Biochemist: The target is an acetyltransferase from an unclassified Nitrobacter: MKRRTGRQRDVAKIPPEHDGCQHNPVTIRQAKDGDLEDIIKLVEDVVAETYGHLFEEIPPVPIDRPWIRCWVAETEGQIVGIGLAIRDWITDMWVRPQFRSIGVGTALLDRLEAQVVKNRYATARLRVVSNNKAAFRFYLRHGWRASTRCPHESWDFEMINMVKDFNMSGSI

The starting nanobody, numbered sequentially rather than by an antibody scheme, is: EVQLVESGGGLVQAGGSLGLSCSASGLTFSSYAMGWYRQAPGKQREFVARIKWNGSTKYADTVKGRFTISRDNAKNTVYLQMNSLKPEDTAVYYCSSSSFPNPSYWGQGTLVTVSS

Structural biologist: Every structure and binding outcome here is computed, not measured.

Biochemist: The starting template has no reliable pose, so no contacts can be assigned. Would R50H in CDR2 with P101L in CDR3 make a stronger or weaker candidate?

Structural biologist: Neither; predicted binding is about equal, and the pose stays uncertain.

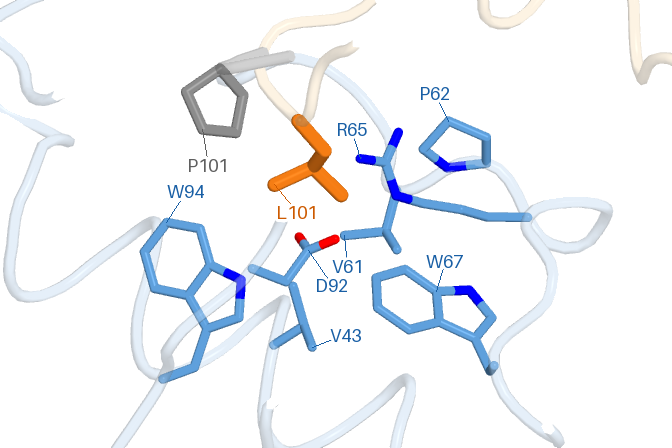
P101L near target Val43 and Trp94, with old side chains gray, new ones orange and target residues blue. Only one of the repeated predictions is pictured each time, with dashes for its possible hydrogen bonds; the text goes by what most predictions agree on, which may be fewer bonds.

Biochemist: Rate K52R in CDR2 with N102V in CDR3, again without known contacts: helps, hurts or neutral?

Structural biologist: Neutral in the prediction, with no settled pose to interpret.

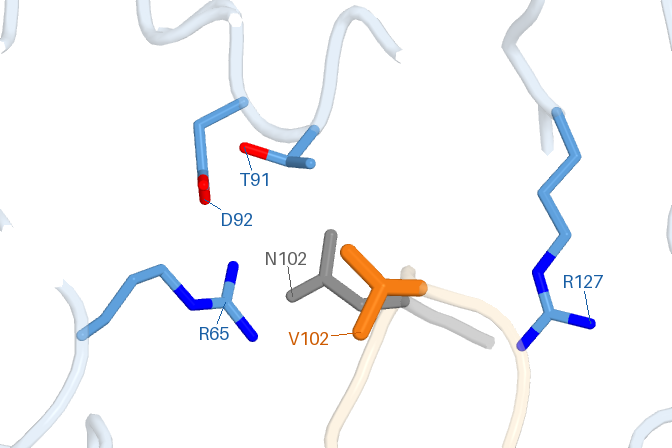
N102V with target Arg65 and Arg127.

Biochemist: Verdict on L27V in CDR1 with S98D in CDR3, both also unplaced?

Structural biologist: Predicted neutral. The docking remains unresolved.

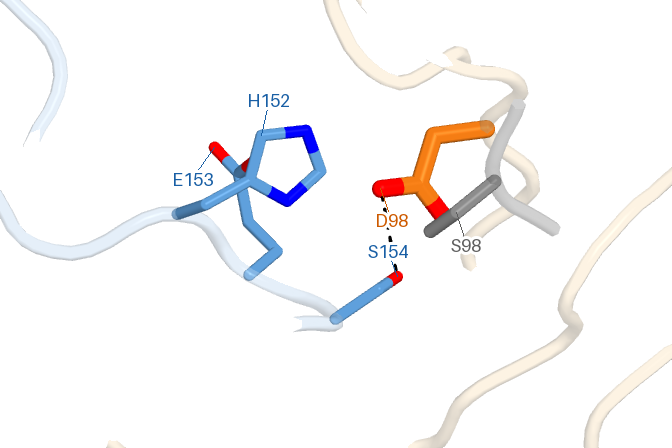
S98D with target His152, Glu153 and Ser154.

Biochemist: Does T28P in CDR1 with F100V in CDR3 gain binding? Neither original residue has an assigned partner.

Structural biologist: No, it is predicted to lose binding. Without a dependable pose, contacts cannot say why.

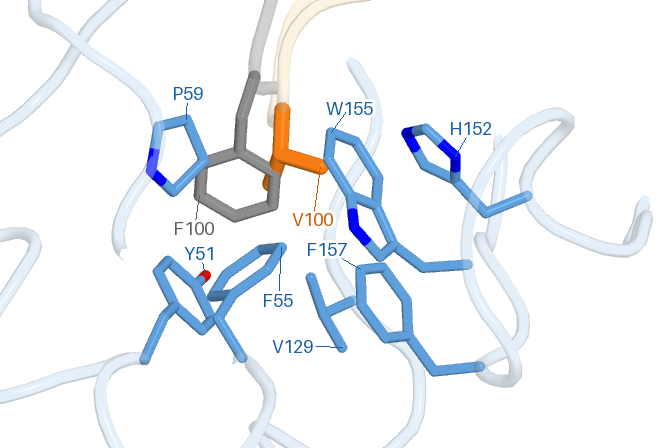
F100V with target Tyr51, Phe55 and Trp155.

Biochemist: Does S31N in CDR1 with N102G in CDR3, from the same unplaced template, compromise recognition?

Structural biologist: No, predicted recognition improves greatly, and this becomes the template. A pose emerges, with Asn31 against target Pro60 and Gly102 grazing target Arg65. Glycine may let CDR3 bend into place, though either substitution could be responsible.

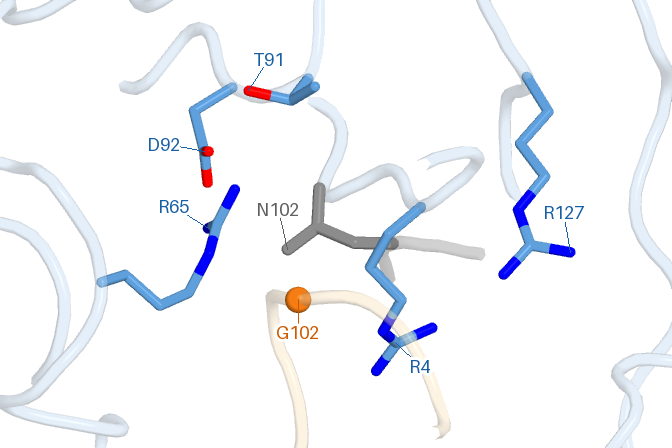
N102G with target Arg65, Asp92 and Arg127.

Biochemist: Now N31D and G102N replace those residues beside target Pro60 and Arg65. Stronger or weaker?

Structural biologist: Weaker, the prediction suggests. Asp31 packs against target Pro60 and Pro62, and Asn102 hydrogen-bonds to target Arg65 and the Thr91 backbone, with a further bond to Arg127. But binder Pro101 leaves target Val43 and Val47, so the polar gains may come at the cost of hydrophobic packing.

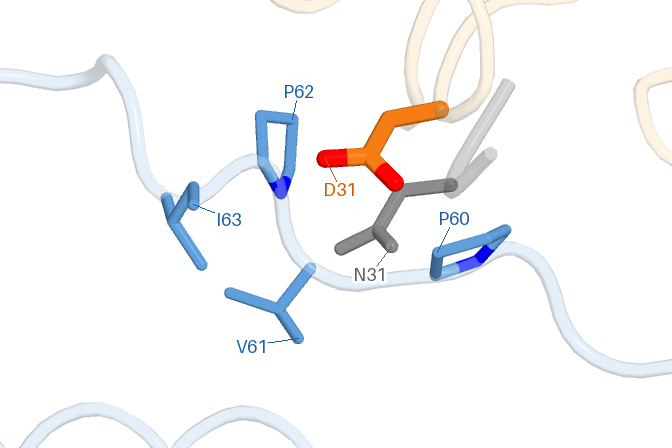
N31D with target Pro60 and Pro62.

Biochemist: Binder Phe100 lies against target Val47, Tyr51, Phe55, Pro59 and Phe157, and binder Pro103 against target Arg65. How do F100S and P103A rate?

Structural biologist: They hurt predicted binding badly, and no reliable pose survives. Serine probably cannot fill that hydrophobic pocket, although losing the proline may contribute.

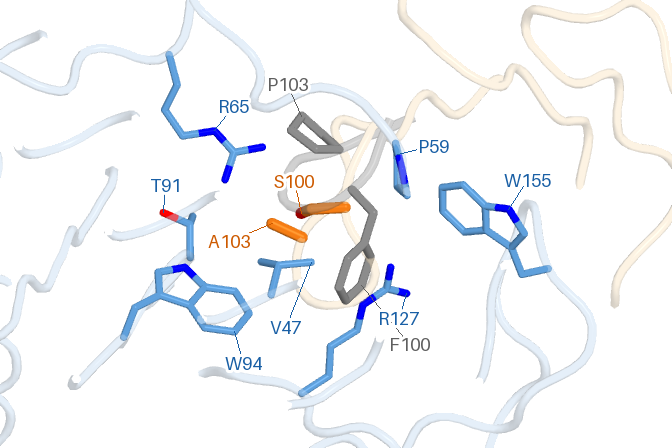
F100S and P103A with target Val47, Pro59 and Arg65.

Biochemist: Binder Pro101 touches target Val43, Val47 and Trp94, while Pro103 meets target Arg65. Verdict on P101T with P103G?

Structural biologist: Detrimental, as modelled. Thr101 keeps target Val43 and Trp94 and adds a backbone hydrogen bond to Arg65, but loses Val47; Gly103 only brushes that arginine. Removing both prolines may loosen CDR3.

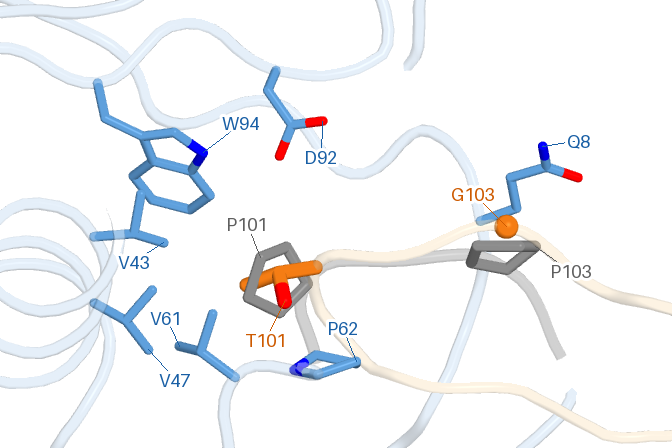
P101T and P103G with target Val43, Val47 and Trp94.

Biochemist: In CDR2, Arg50 hydrogen-bonds to the target's Ser154 backbone, and Asn54 to target Glu57. Is R50N with N54R a gain-of-binding mutant?

Structural biologist: No, predicted binding is about unchanged, so the template stays. Arg54 forms a salt bridge with target Glu57, while Asn50 finds no lasting partner. The two may cancel, or both may matter little.

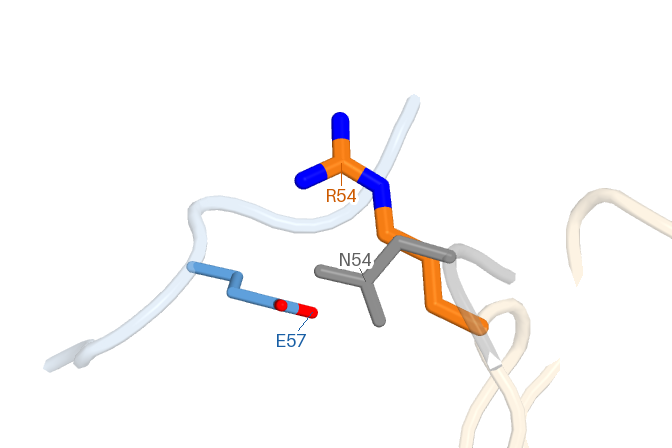
N54R with target Glu57.

Biochemist: Binder Gly102 skims target Arg65, and Pro103 packs against it. Do G102T and P103Y compromise recognition?

Structural biologist: Yes, severely, in the prediction. Thr102 hydrogen-bonds to target Arg65 and Arg127, and Tyr103 lies on target Trp89 and Thr91, but binder Pro101 loses target Val43. Again, a side chain at 102 may pull the loop tip off its hydrophobic seat, though the tyrosine could too.

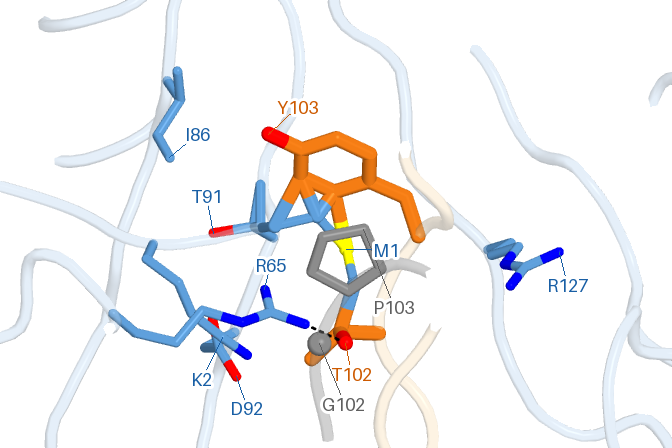
G102T and P103Y with target Arg65, Thr91 and Arg127.

Biochemist: Binder Phe100 occupies the pocket around target Tyr51 and Phe55, with Pro101 on target Val43, Val47 and Trp94. Would F100Y with P101Y be stronger or weaker?

Structural biologist: Far weaker, by prediction, with no trustworthy pose. A buried hydroxyl at 100 or a bulky ring at 101 may not fit.

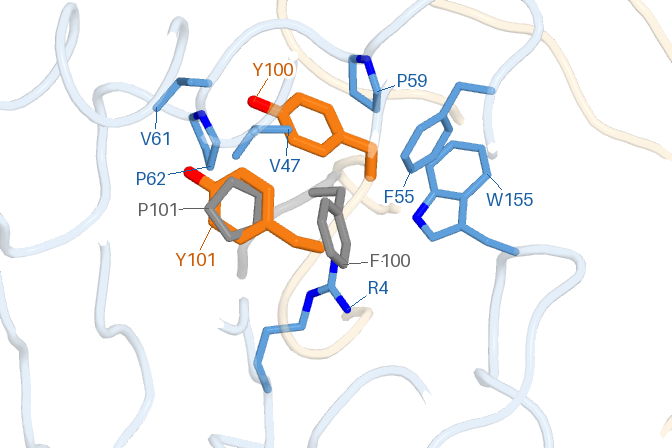
F100Y and P101Y, overlaid on the template's pose, with target Val47, Phe55 and Trp155.

Biochemist: Binder Thr28 touches target Ile63, and Asn54 hydrogen-bonds to target Glu57. Rate T28L with N54Y.

Structural biologist: Computed to be neutral, so neither is kept. Leu28 packs on target Ile63 and Asp64, bonding to the latter through its backbone. Tyr54 hardly reaches target Glu57, but binder Ser56 takes over the hydrogen bond, which may explain the tolerance.

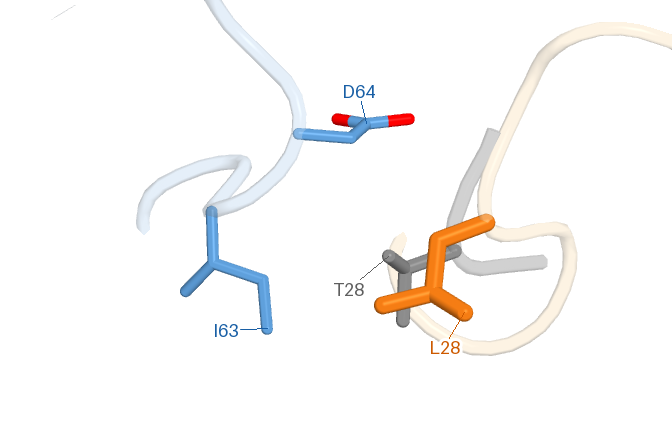
T28L with target Ile63 and Asp64.

Biochemist: Binder Ser104 touches target Glu153 and hydrogen-bonds to Ser154. Verdict on S104T together with F100L in the hydrophobic pocket?

Structural biologist: Strongly detrimental to predicted binding, and the pose shifts. Leu100 touches target Phe55, Trp155 and Phe157 but misses Val47, Tyr51 and Pro59. Thr104 bonds to target Glu153, while binder Tyr32 and Tyr37 lose hydrogen bonds. The pocket may need a flat ring as well as hydrophobicity, though the threonine's effect isn't separated.

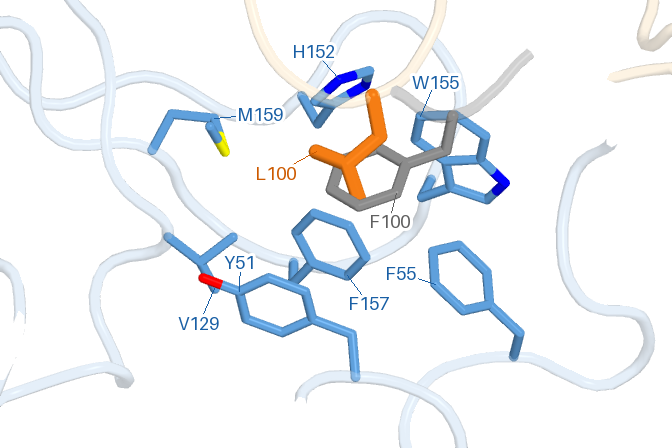
F100L with target Tyr51, Phe55 and Phe157.

Biochemist: In CDR2, Lys52 grazes target Glu56 and Glu57, while Trp53 spans target Glu57 through Pro60, plus Trp155. Does K52L with W53H gain binding?

Structural biologist: Yes, a large predicted gain, making this the template. Leu52 packs on target Trp155, and the smaller His53 rests on target Pro59 and Pro60. Binder Thr28 also gains hydrogen bonds to target Asp64. Leucine plausibly suits the indole better than a charged lysine, with histidine making room, but the credit belongs to the pair.

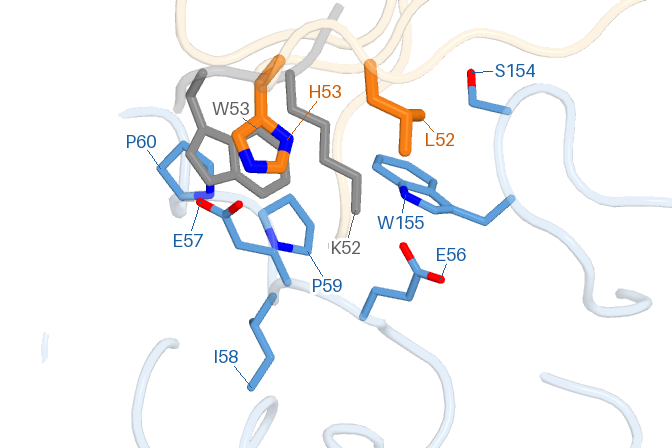
K52L and W53H with target Pro59, Pro60 and Trp155.

Biochemist: In CDR1, Tyr32 packs on target Pro62 and Asp64, hydrogen-bonding to the latter. Binder Phe100 now touches target Val47, Tyr51, Phe55, Val129, Trp155 and Phe157. Do Y32S and F100N compromise recognition?

Structural biologist: Yes, predicted recognition falls sharply, and the pose becomes unreliable. Small polar side chains presumably cannot replace the packing of two aromatic rings.

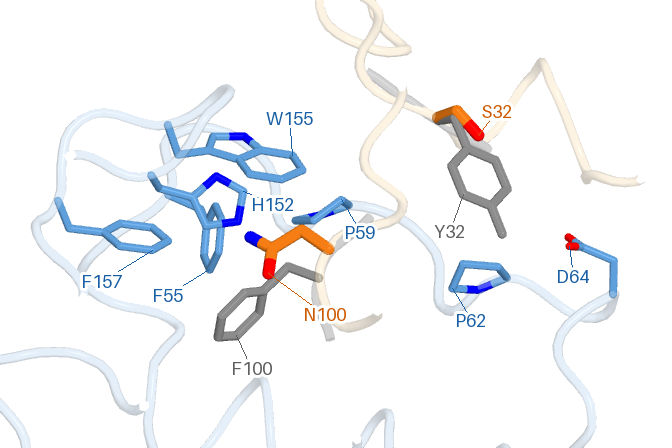
Y32S and F100N, overlaid on the template's pose, with target Phe55, Pro62 and Asp64.

Biochemist: Binder Ala33 and Leu52 both contact target Trp155. Is A33N with L52P stronger or weaker?

Structural biologist: Much weaker, as modelled. Asn33 still touches that tryptophan, but Pro52 has no stable contact, and binder Asn31 and Tyr32 lose their packing on the target's prolines. Asparagine may crowd the site, or proline may distort CDR2.

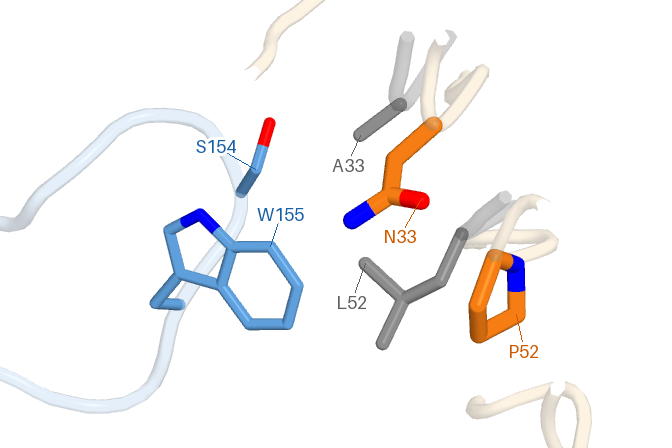
A33N and L52P with target Ser154 and Trp155.

Biochemist: Binder Ser98 hydrogen-bonds to target Ser154, and Pro103 now only brushes target Arg65. How would you rate S98L with P103R?

Structural biologist: It hurts greatly in the prediction. Leu98 trades the hydrogen bond for packing on target Ser154 and Trp155, and Arg103 holds no steady contact. Binder Ala33 loses target Trp155, and other CDR1 contacts rearrange, perhaps because leucine is too bulky here.

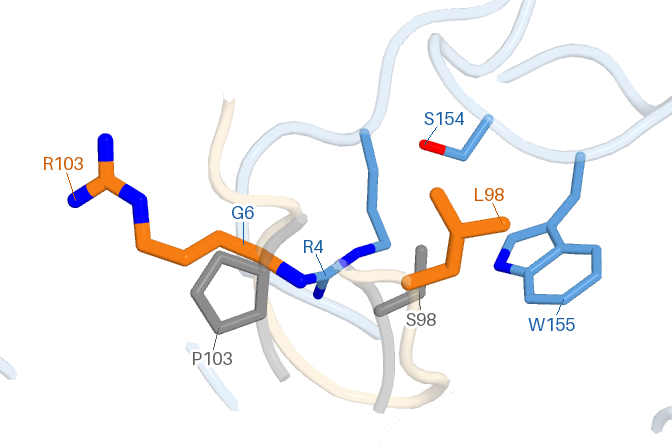
S98L and P103R, with the template overlaid on the mutant's pose, near target Ser154 and Trp155.

Biochemist: Which design comes out best overall?

Structural biologist: The one carrying S31N, K52L, W53H and N102G. Its predicted binding is far better than the start's, with moderate confidence in the interface: EVQLVESGGGLVQAGGSLGLSCSASGLTFSNYAMGWYRQAPGKQREFVARILHNGSTKYADTVKGRFTISRDNAKNTVYLQMNSLKPEDTAVYYCSSSSFPGPSYWGQGTLVTVSS

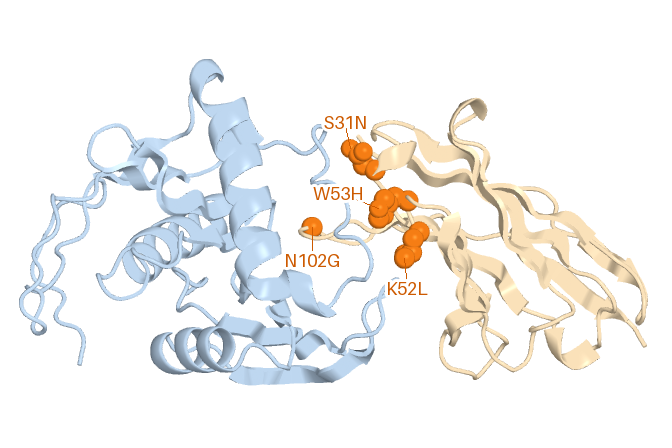
The final complex, target pale blue and binder pale orange, with side chains that differ from the start as orange spheres.

Biochemist: What does this target want from a binder?

Structural biologist: The predictions favor a hydrophobic CDR3 tip: Phe100 in the pocket lined by target Val47, Tyr51, Phe55 and Trp155, and Pro101 on target Val43, Val47 and Trp94, followed by flexible Gly102 and Pro103. They favor nonpolar Ala33 and Leu52 against target Trp155, with Asn31, Tyr32 and His53 covering the target's proline-rich loop. Small polar Ser98 and Ser104 supply hydrogen bonds to target Ser154 and Glu153, while binder positions 28 and 54 appear more tolerant.

Substitutions came in pairs, so individual roles remain inferences. Still, the predictions argue against replacing Phe100, crowding positions 98 and 101 to 103, putting proline at 52, or gaining hydrogen bonds at the expense of hydrophobic packing.